Interviewer: The target is the CutA1 divalent ion tolerance protein from Bacteria candidate phyla: MLIALTTFPNDGRKLKQLIQGLIKSGIAACIQRINYVKSYYMREGKLKTEEEKIVLIKFPKENKDQLTAFLKKNHPYQIPELVFLAPEDVDKVYLERVQSQAKKPAKK

The starting nanobody, numbered sequentially along its chain, is: QVQLVESGGGVVQAGGSLRLSCAASGSISGYAILAWYRQAPGNVRRLVAAILTIDGATNYEDSVRGRFTISRDNAENTVSLQMNSLKPEDTAIYYCNVFRINPRSDEPYESWGQGTQVTVSS

Designer: All structures and binding effects here are computed predictions, not measurements.

Interviewer: Characterise the outcome of the first trial: N59K, F99L and N102F.

Designer: Predicted binding is greatly impaired, with no reliable pose. In the starting design, CDR2's Asn59 hydrogen-bonds to the target's Gln66 and Ser25 backbone, and lies against its Lys103 and Lys104, which might repel another lysine. In CDR3, Phe99 covers target Gln20, Gly21 and Lys24, while Asn102's backbone bonds to target Gln17. Any of the mutations could be responsible.

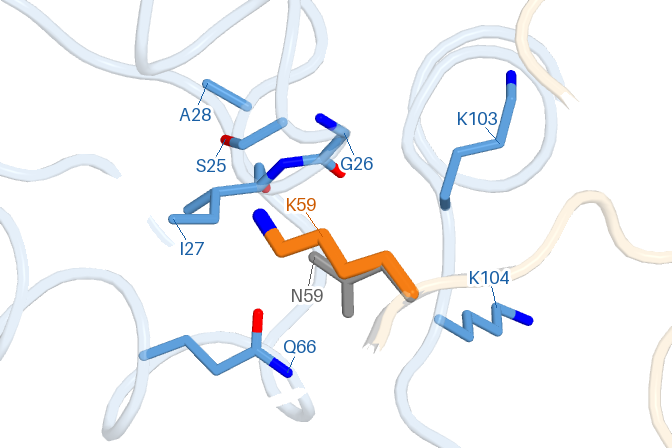
N59K overlaid on the earlier pose near Ser25, Gln66 and Lys103, with the old side chain gray, the new orange and target residues blue. Throughout, dashed lines are the polar contacts of just the one model drawn; the text goes by what most predictions agree on, which may be fewer bonds.

Interviewer: Suppose we swap in T58W, N59W and F99T. An upgrade?

Designer: No, a large predicted downgrade, without a trustworthy pose. CDR2's Thr58 only grazes the target, but adjacent tryptophans may crowd Asn59's bonding site, and threonine offers much less surface than Phe99's ring.

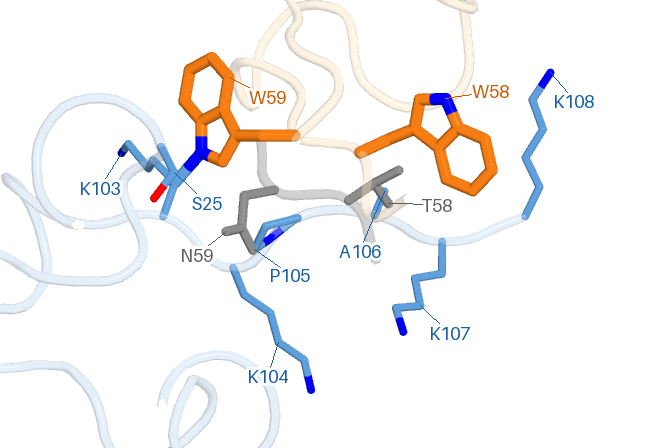
N59W and T58W near target Ser25 and Lys103 through Lys108.

Interviewer: Is the variant with I33T, I101Q and E110D an improvement?

Designer: No, a long step backward in the prediction, and its placement is uncertain. CDR1's Ile33 rests on target Gly21, Lys24 and Ser25, and CDR3's Ile101 on target Phe70 and Asn74. Polar replacements may weaken that packing. Aspartate also shortens the binder's Glu110, which forms a salt bridge with target Lys24.

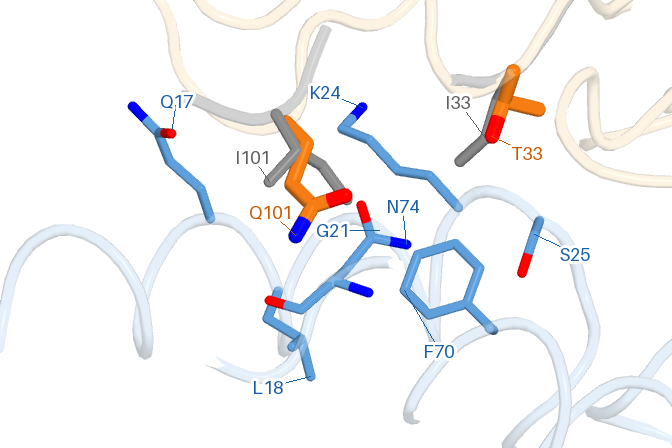
I101Q and I33T overlaid on the earlier pose near target Gly21, Ser25 and Phe70.

Interviewer: Do N59S, F99Y and Y109L bind more tightly or more loosely?

Designer: Much more loosely, the model predicts, with no convincing pose. Serine may be too short to reach both of Asn59's partners. Tyrosine keeps Phe99's ring, and CDR3's Tyr109 has no lasting contact to lose, so I suspect position 59, though nothing isolates it.

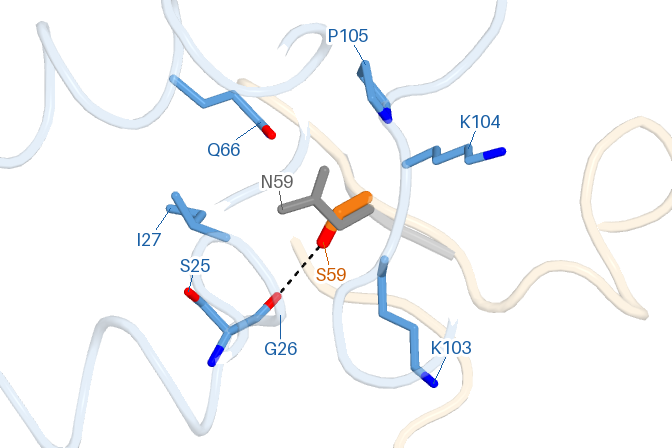
N59S near target Ser25, Gln66 and Lys104.

Interviewer: What is the outcome of L52N, R100H and Y109S?

Designer: Greatly impaired predicted binding. CDR2's Leu52 nestles against target Ser25, Ile27 and Phe70, whereas asparagine holds no stable contact, and the binder's Asn59 loses its bond to Ser25. CDR3's Arg100 and Tyr109 touch little to begin with, and their replacements add nothing. That oily target patch probably needs a hydrophobic partner.

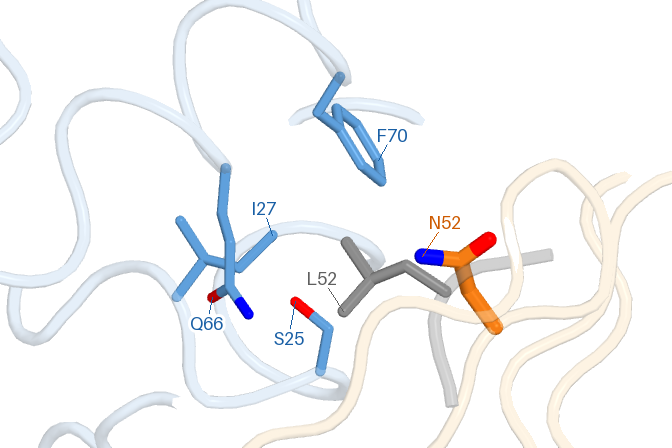
L52N near target Ser25, Ile27 and Phe70.

Interviewer: Would N59S with R100Y and P103T be an upgrade?

Designer: No, a steep predicted downgrade, with no dependable pose. The binder's Arg100 and Pro103 merely brush target Gln17. Shortening Asn59 is again a suspect, although losing proline could also loosen CDR3.

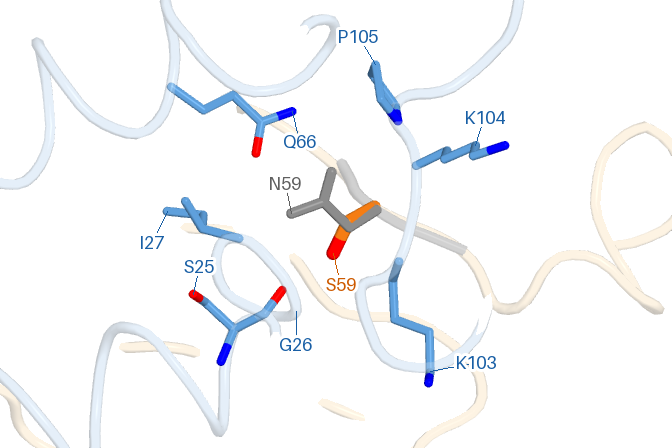
N59S overlaid on the earlier pose near target Ser25, Gln66 and Lys103.

Interviewer: Do I33S, N102I and P103I improve on the incumbent?

Designer: No, they fall far behind in the prediction, and the docking is unclear. Serine removes most of Ile33's nonpolar surface. The new CDR3 isoleucines might shift the backbone that bonds to target Gln17.

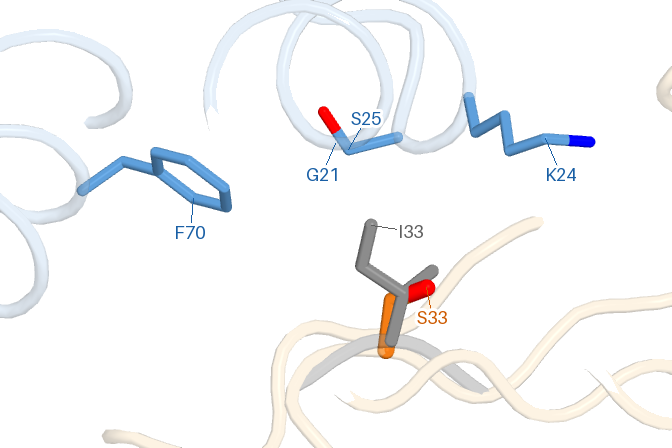
I33S overlaid on the earlier pose near target Gly21, Lys24 and Ser25.

Interviewer: Tighter or looser with D55W and I101H?

Designer: Far looser, as predicted binding goes, with no settled pose. CDR2's Asp55 only skims target Ala69, and tryptophan adds considerable bulk there. Histidine may suit the target's Phe70 less well than the nonpolar Ile101 does.

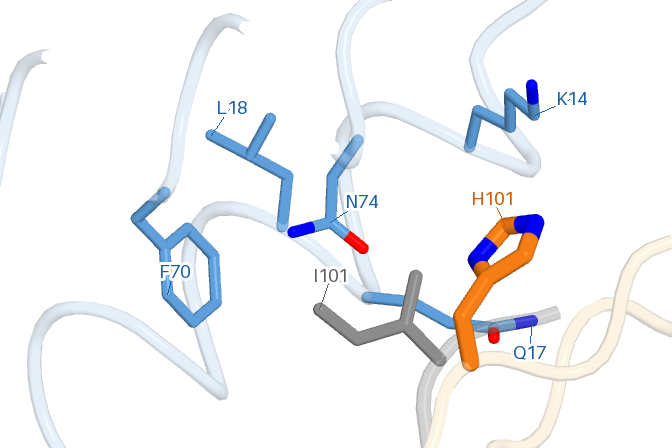
I101H near target Leu18, Phe70 and Asn74.

Interviewer: Characterise I33H with T58F.

Designer: Predicted binding is severely impaired, and no pose is credible. A polar ring may fit poorly where Ile33 meets the target helix at Gly21, and phenylalanine could crowd the region beside the binder's Asn59.

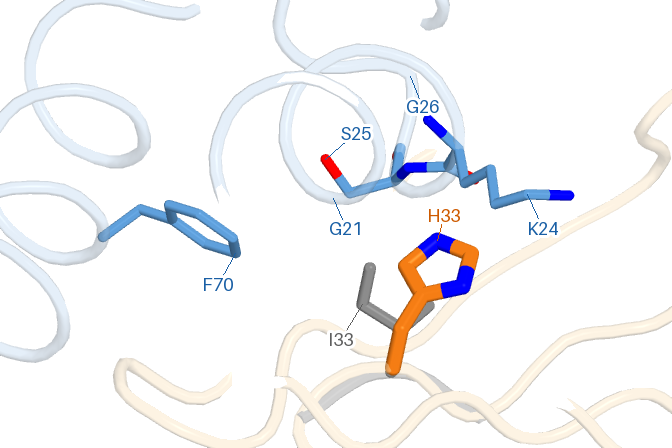
I33H overlaid on the earlier pose near target Gly21, Lys24 and Ser25.

Interviewer: Suppose we try I33V and R104S. An upgrade?

Designer: Yes, a predicted upgrade, and the new incumbent. Val33 stays nonpolar but keeps only the contact with target Ser25. Neither arginine nor serine at binder position 104 holds the target steadily. The gains lie nearby in CDR3: Ser105's backbone bonds to target Gln17, Pro108 rests on that same residue, and Glu107 pairs with target Lys16. Removing a positive charge may help the loop approach this basic helix, but the two mutations share the credit.

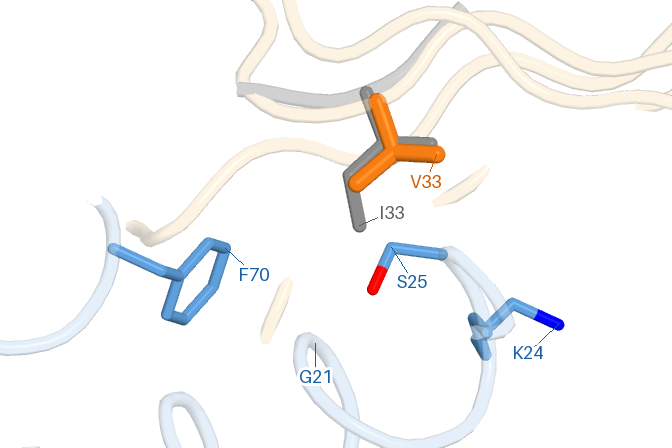
I33V near target Gly21, Lys24 and Ser25.

Interviewer: Is A50L with N102T an improvement on that?

Designer: No, a major predicted setback, lacking a reliable pose. CDR2's small Ala50 sits against target Ser25, where leucine may not fit. Threonine could also disturb the binder's backbone bond from position 102 to target Gln17.

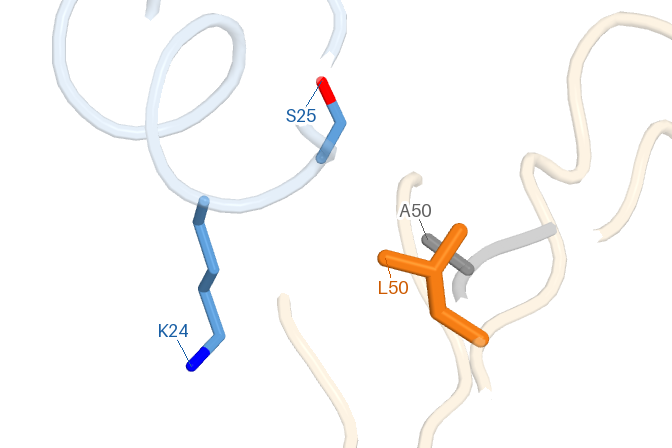
A50L near target Lys24 and Ser25.

Interviewer: Do T58L, N59W and F99E tighten or loosen binding?

Designer: They are predicted to loosen it greatly, leaving the pose unresolved. Tryptophan, now beside a bulkier leucine, is unlikely to reproduce Asn59's bonds. Glutamate replaces Phe99's flat surface with a charge over target Gly21.

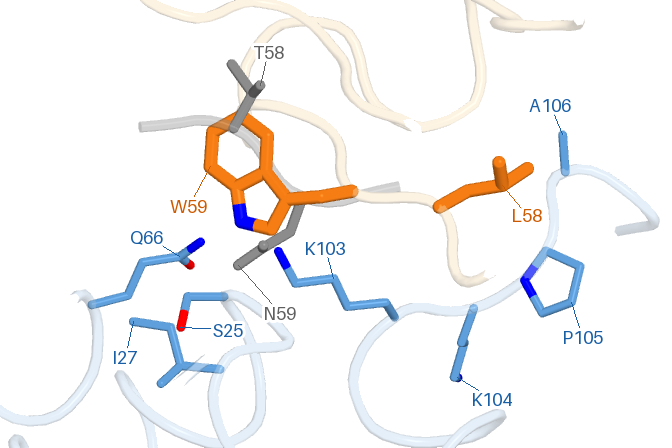
N59W and T58L near target Ser25, Gln66 and Lys104.

Interviewer: What outcome do A50H and E110D give?

Designer: Impaired predicted binding. His50 adds a bond to the target's Ser25 backbone, and Asp110 keeps the salt bridge to target Lys24 but loses the packing against it. Elsewhere, binder Asp55, Asn97 and Ile101 gain contacts, while Tyr37, Leu47 and Ala57 lose theirs with target Lys24, Lys103 and Gln66, respectively. The new bonds apparently do not repay the altered fit.

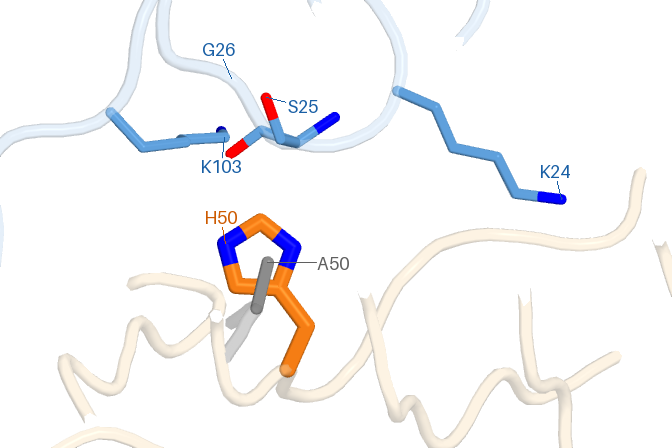
A50H near target Lys24, Ser25 and Lys103.

Interviewer: Would A32L, I54D and F99Y be an upgrade?

Designer: Yes, a predicted upgrade, and all three carry forward. CDR1's Leu32 reaches target Phe70, where alanine had no lasting contact. CDR2's Asp54 lies against target Lys73, as isoleucine did. Tyr99 retains the ring's packing and adds hydrogen bonds to the target's Gln20 and Gln17 backbone. The binder's Asp62 gains a salt bridge to target Lys104, and its Ile101 trades target Asn74 for Leu18, while Pro108 and Glu110 lose some packing. F99Y also appears in the fourth trial, so its companions or the background evidently matter.

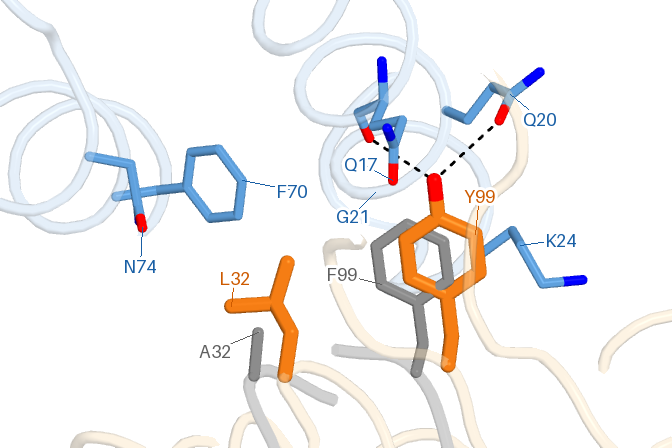
F99Y and A32L near target Gln17, Gln20 and Phe70.

Interviewer: Is the variant with D54L, Y99D and S104G an improvement?

Designer: No, a big step backward in predicted binding, with no believable pose. Aspartate lacks Tyr99's ring and reach. Leucine removes a negative charge beside target Lys73, though the starting isoleucine is tolerated there. Ser104 hardly meets target Arg13, but glycine could make CDR3 floppier.

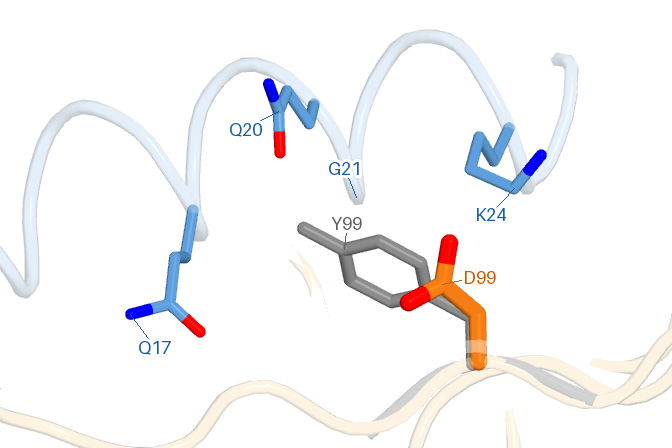
Y99D overlaid on the earlier pose near target Gln17, Gln20 and Lys24.

Interviewer: More tightly or more loosely with A57E, N59D and Y99T?

Designer: Much more loosely, by prediction, and the pose is doubtful. Aspartate matches Asn59's shape but cannot donate a side-chain hydrogen bond. Glutamate enlarges CDR2's Ala57 against target Gln66, and threonine again removes the ring at binder position 99.

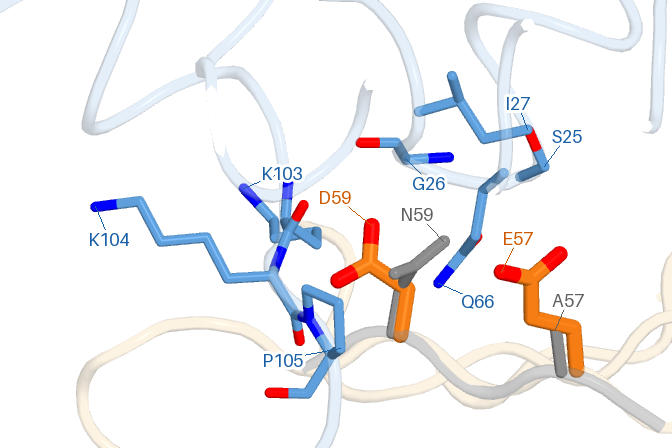
N59D and A57E overlaid on the earlier pose near target Ser25, Gln66 and Lys104.

Interviewer: Characterise L52G with P108L.

Designer: Strongly impaired predicted binding, without a firm pose. Glycine removes the side chain covering target Ile27 and Phe70, consistent with the earlier L52N result. Replacing Pro108 also alters CDR3 where it rests on target Gln17.

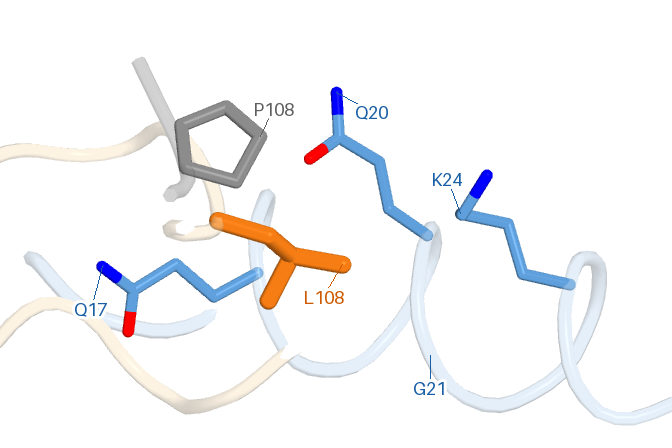
P108L near target Gln17 and Gln20.

Interviewer: Suppose we introduce V33N, N59W and S104Y. An upgrade?

Designer: No, a large predicted downgrade, with no secure placement. Asparagine makes Val33's contact with target Ser25 polar, tryptophan again displaces the binder's Asn59, and tyrosine adds bulk near target Arg13. Their effects cannot be separated.

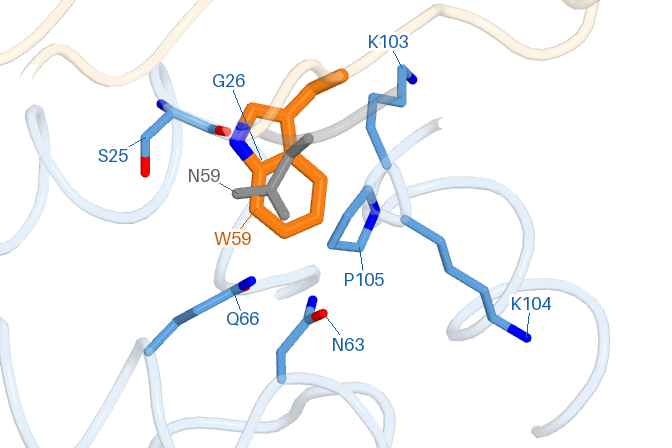
N59W near target Ser25, Gln66 and Lys103.

Interviewer: Do D54Y, P108G and Y109D improve on the incumbent?

Designer: Yes, a predicted improvement, and they are kept. Where Asp54 touches only target Lys73, Tyr54 spreads across Ala69, Phe70 and Lys73 and bonds to Phe70's backbone. Gly108 gives up most of proline's contact with target Gln17, and Asp109 makes no steady contact, but the binder's Asp106 gains a salt bridge to target Arg13. Both broader packing and a more flexible, acidic CDR3 may contribute.

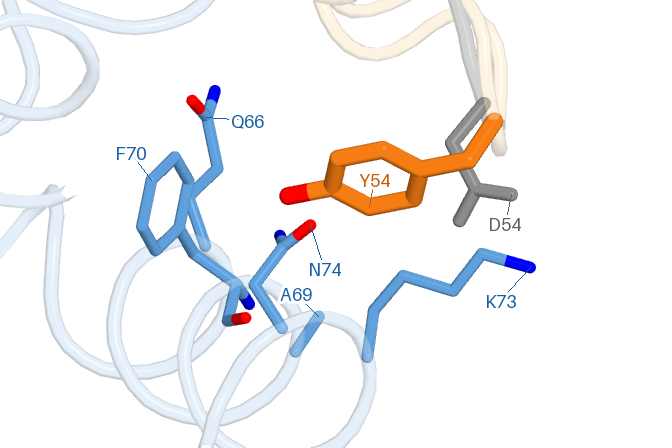
D54Y near target Ala69, Phe70 and Lys73.

Interviewer: Which design is best overall?

Designer: That one, carrying A32L, I33V, I54Y, F99Y, R104S, P108G and Y109D. Its predicted binding is far better than the starting design's, with a confidently modelled interface.

Its sequence is: QVQLVESGGGVVQAGGSLRLSCAASGSISGYLVLAWYRQAPGNVRRLVAAILTYDGATNYEDSVRGRFTISRDNAENTVSLQMNSLKPEDTAIYYCNVYRINPSSDEGDESWGQGTQVTVSS

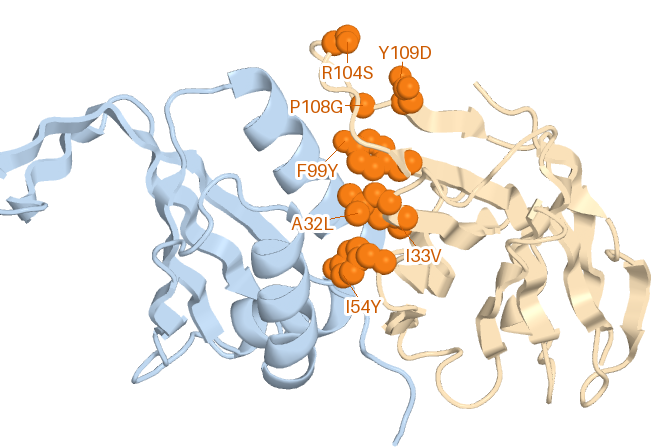
The final complex, target pale blue and binder pale orange, with side chains that differ from the start as orange spheres.

Interviewer: What does this target want from a binder?

Designer: The predictions favor hydrophobic cover around the target's Ser25, Ile27 and Phe70: leucines at binder positions 32 and 52, small nonpolar residues at 33 and 50, and a tyrosine at 54 that also hydrogen-bonds. Along the target helix from Gln17 to Lys24, they favor an aromatic ring at binder position 99, tyrosine in the best design, with nonpolar Ile101 and backbone bonds from Asn102 and Ser105.

They also favor keeping the binder's Asn59 between target Ser25 and Gln66, next to framework residues Tyr60 and Arg65, which hold the target's tail. Acidic residues meet the target's positive charges: binder Asp62, Asp106, Glu107 and Glu110 pair with Lys104, Arg13, Lys16 and Lys24, respectively.

In the binder, the predictions argue against replacing Asn59, removing the ring at 99, shrinking Leu52, putting polar residues at 33, 52 or 101, and adding bulk at 50 or 58. Every trial combines mutations, so these are patterns across variants, and no single mutation's effect is established.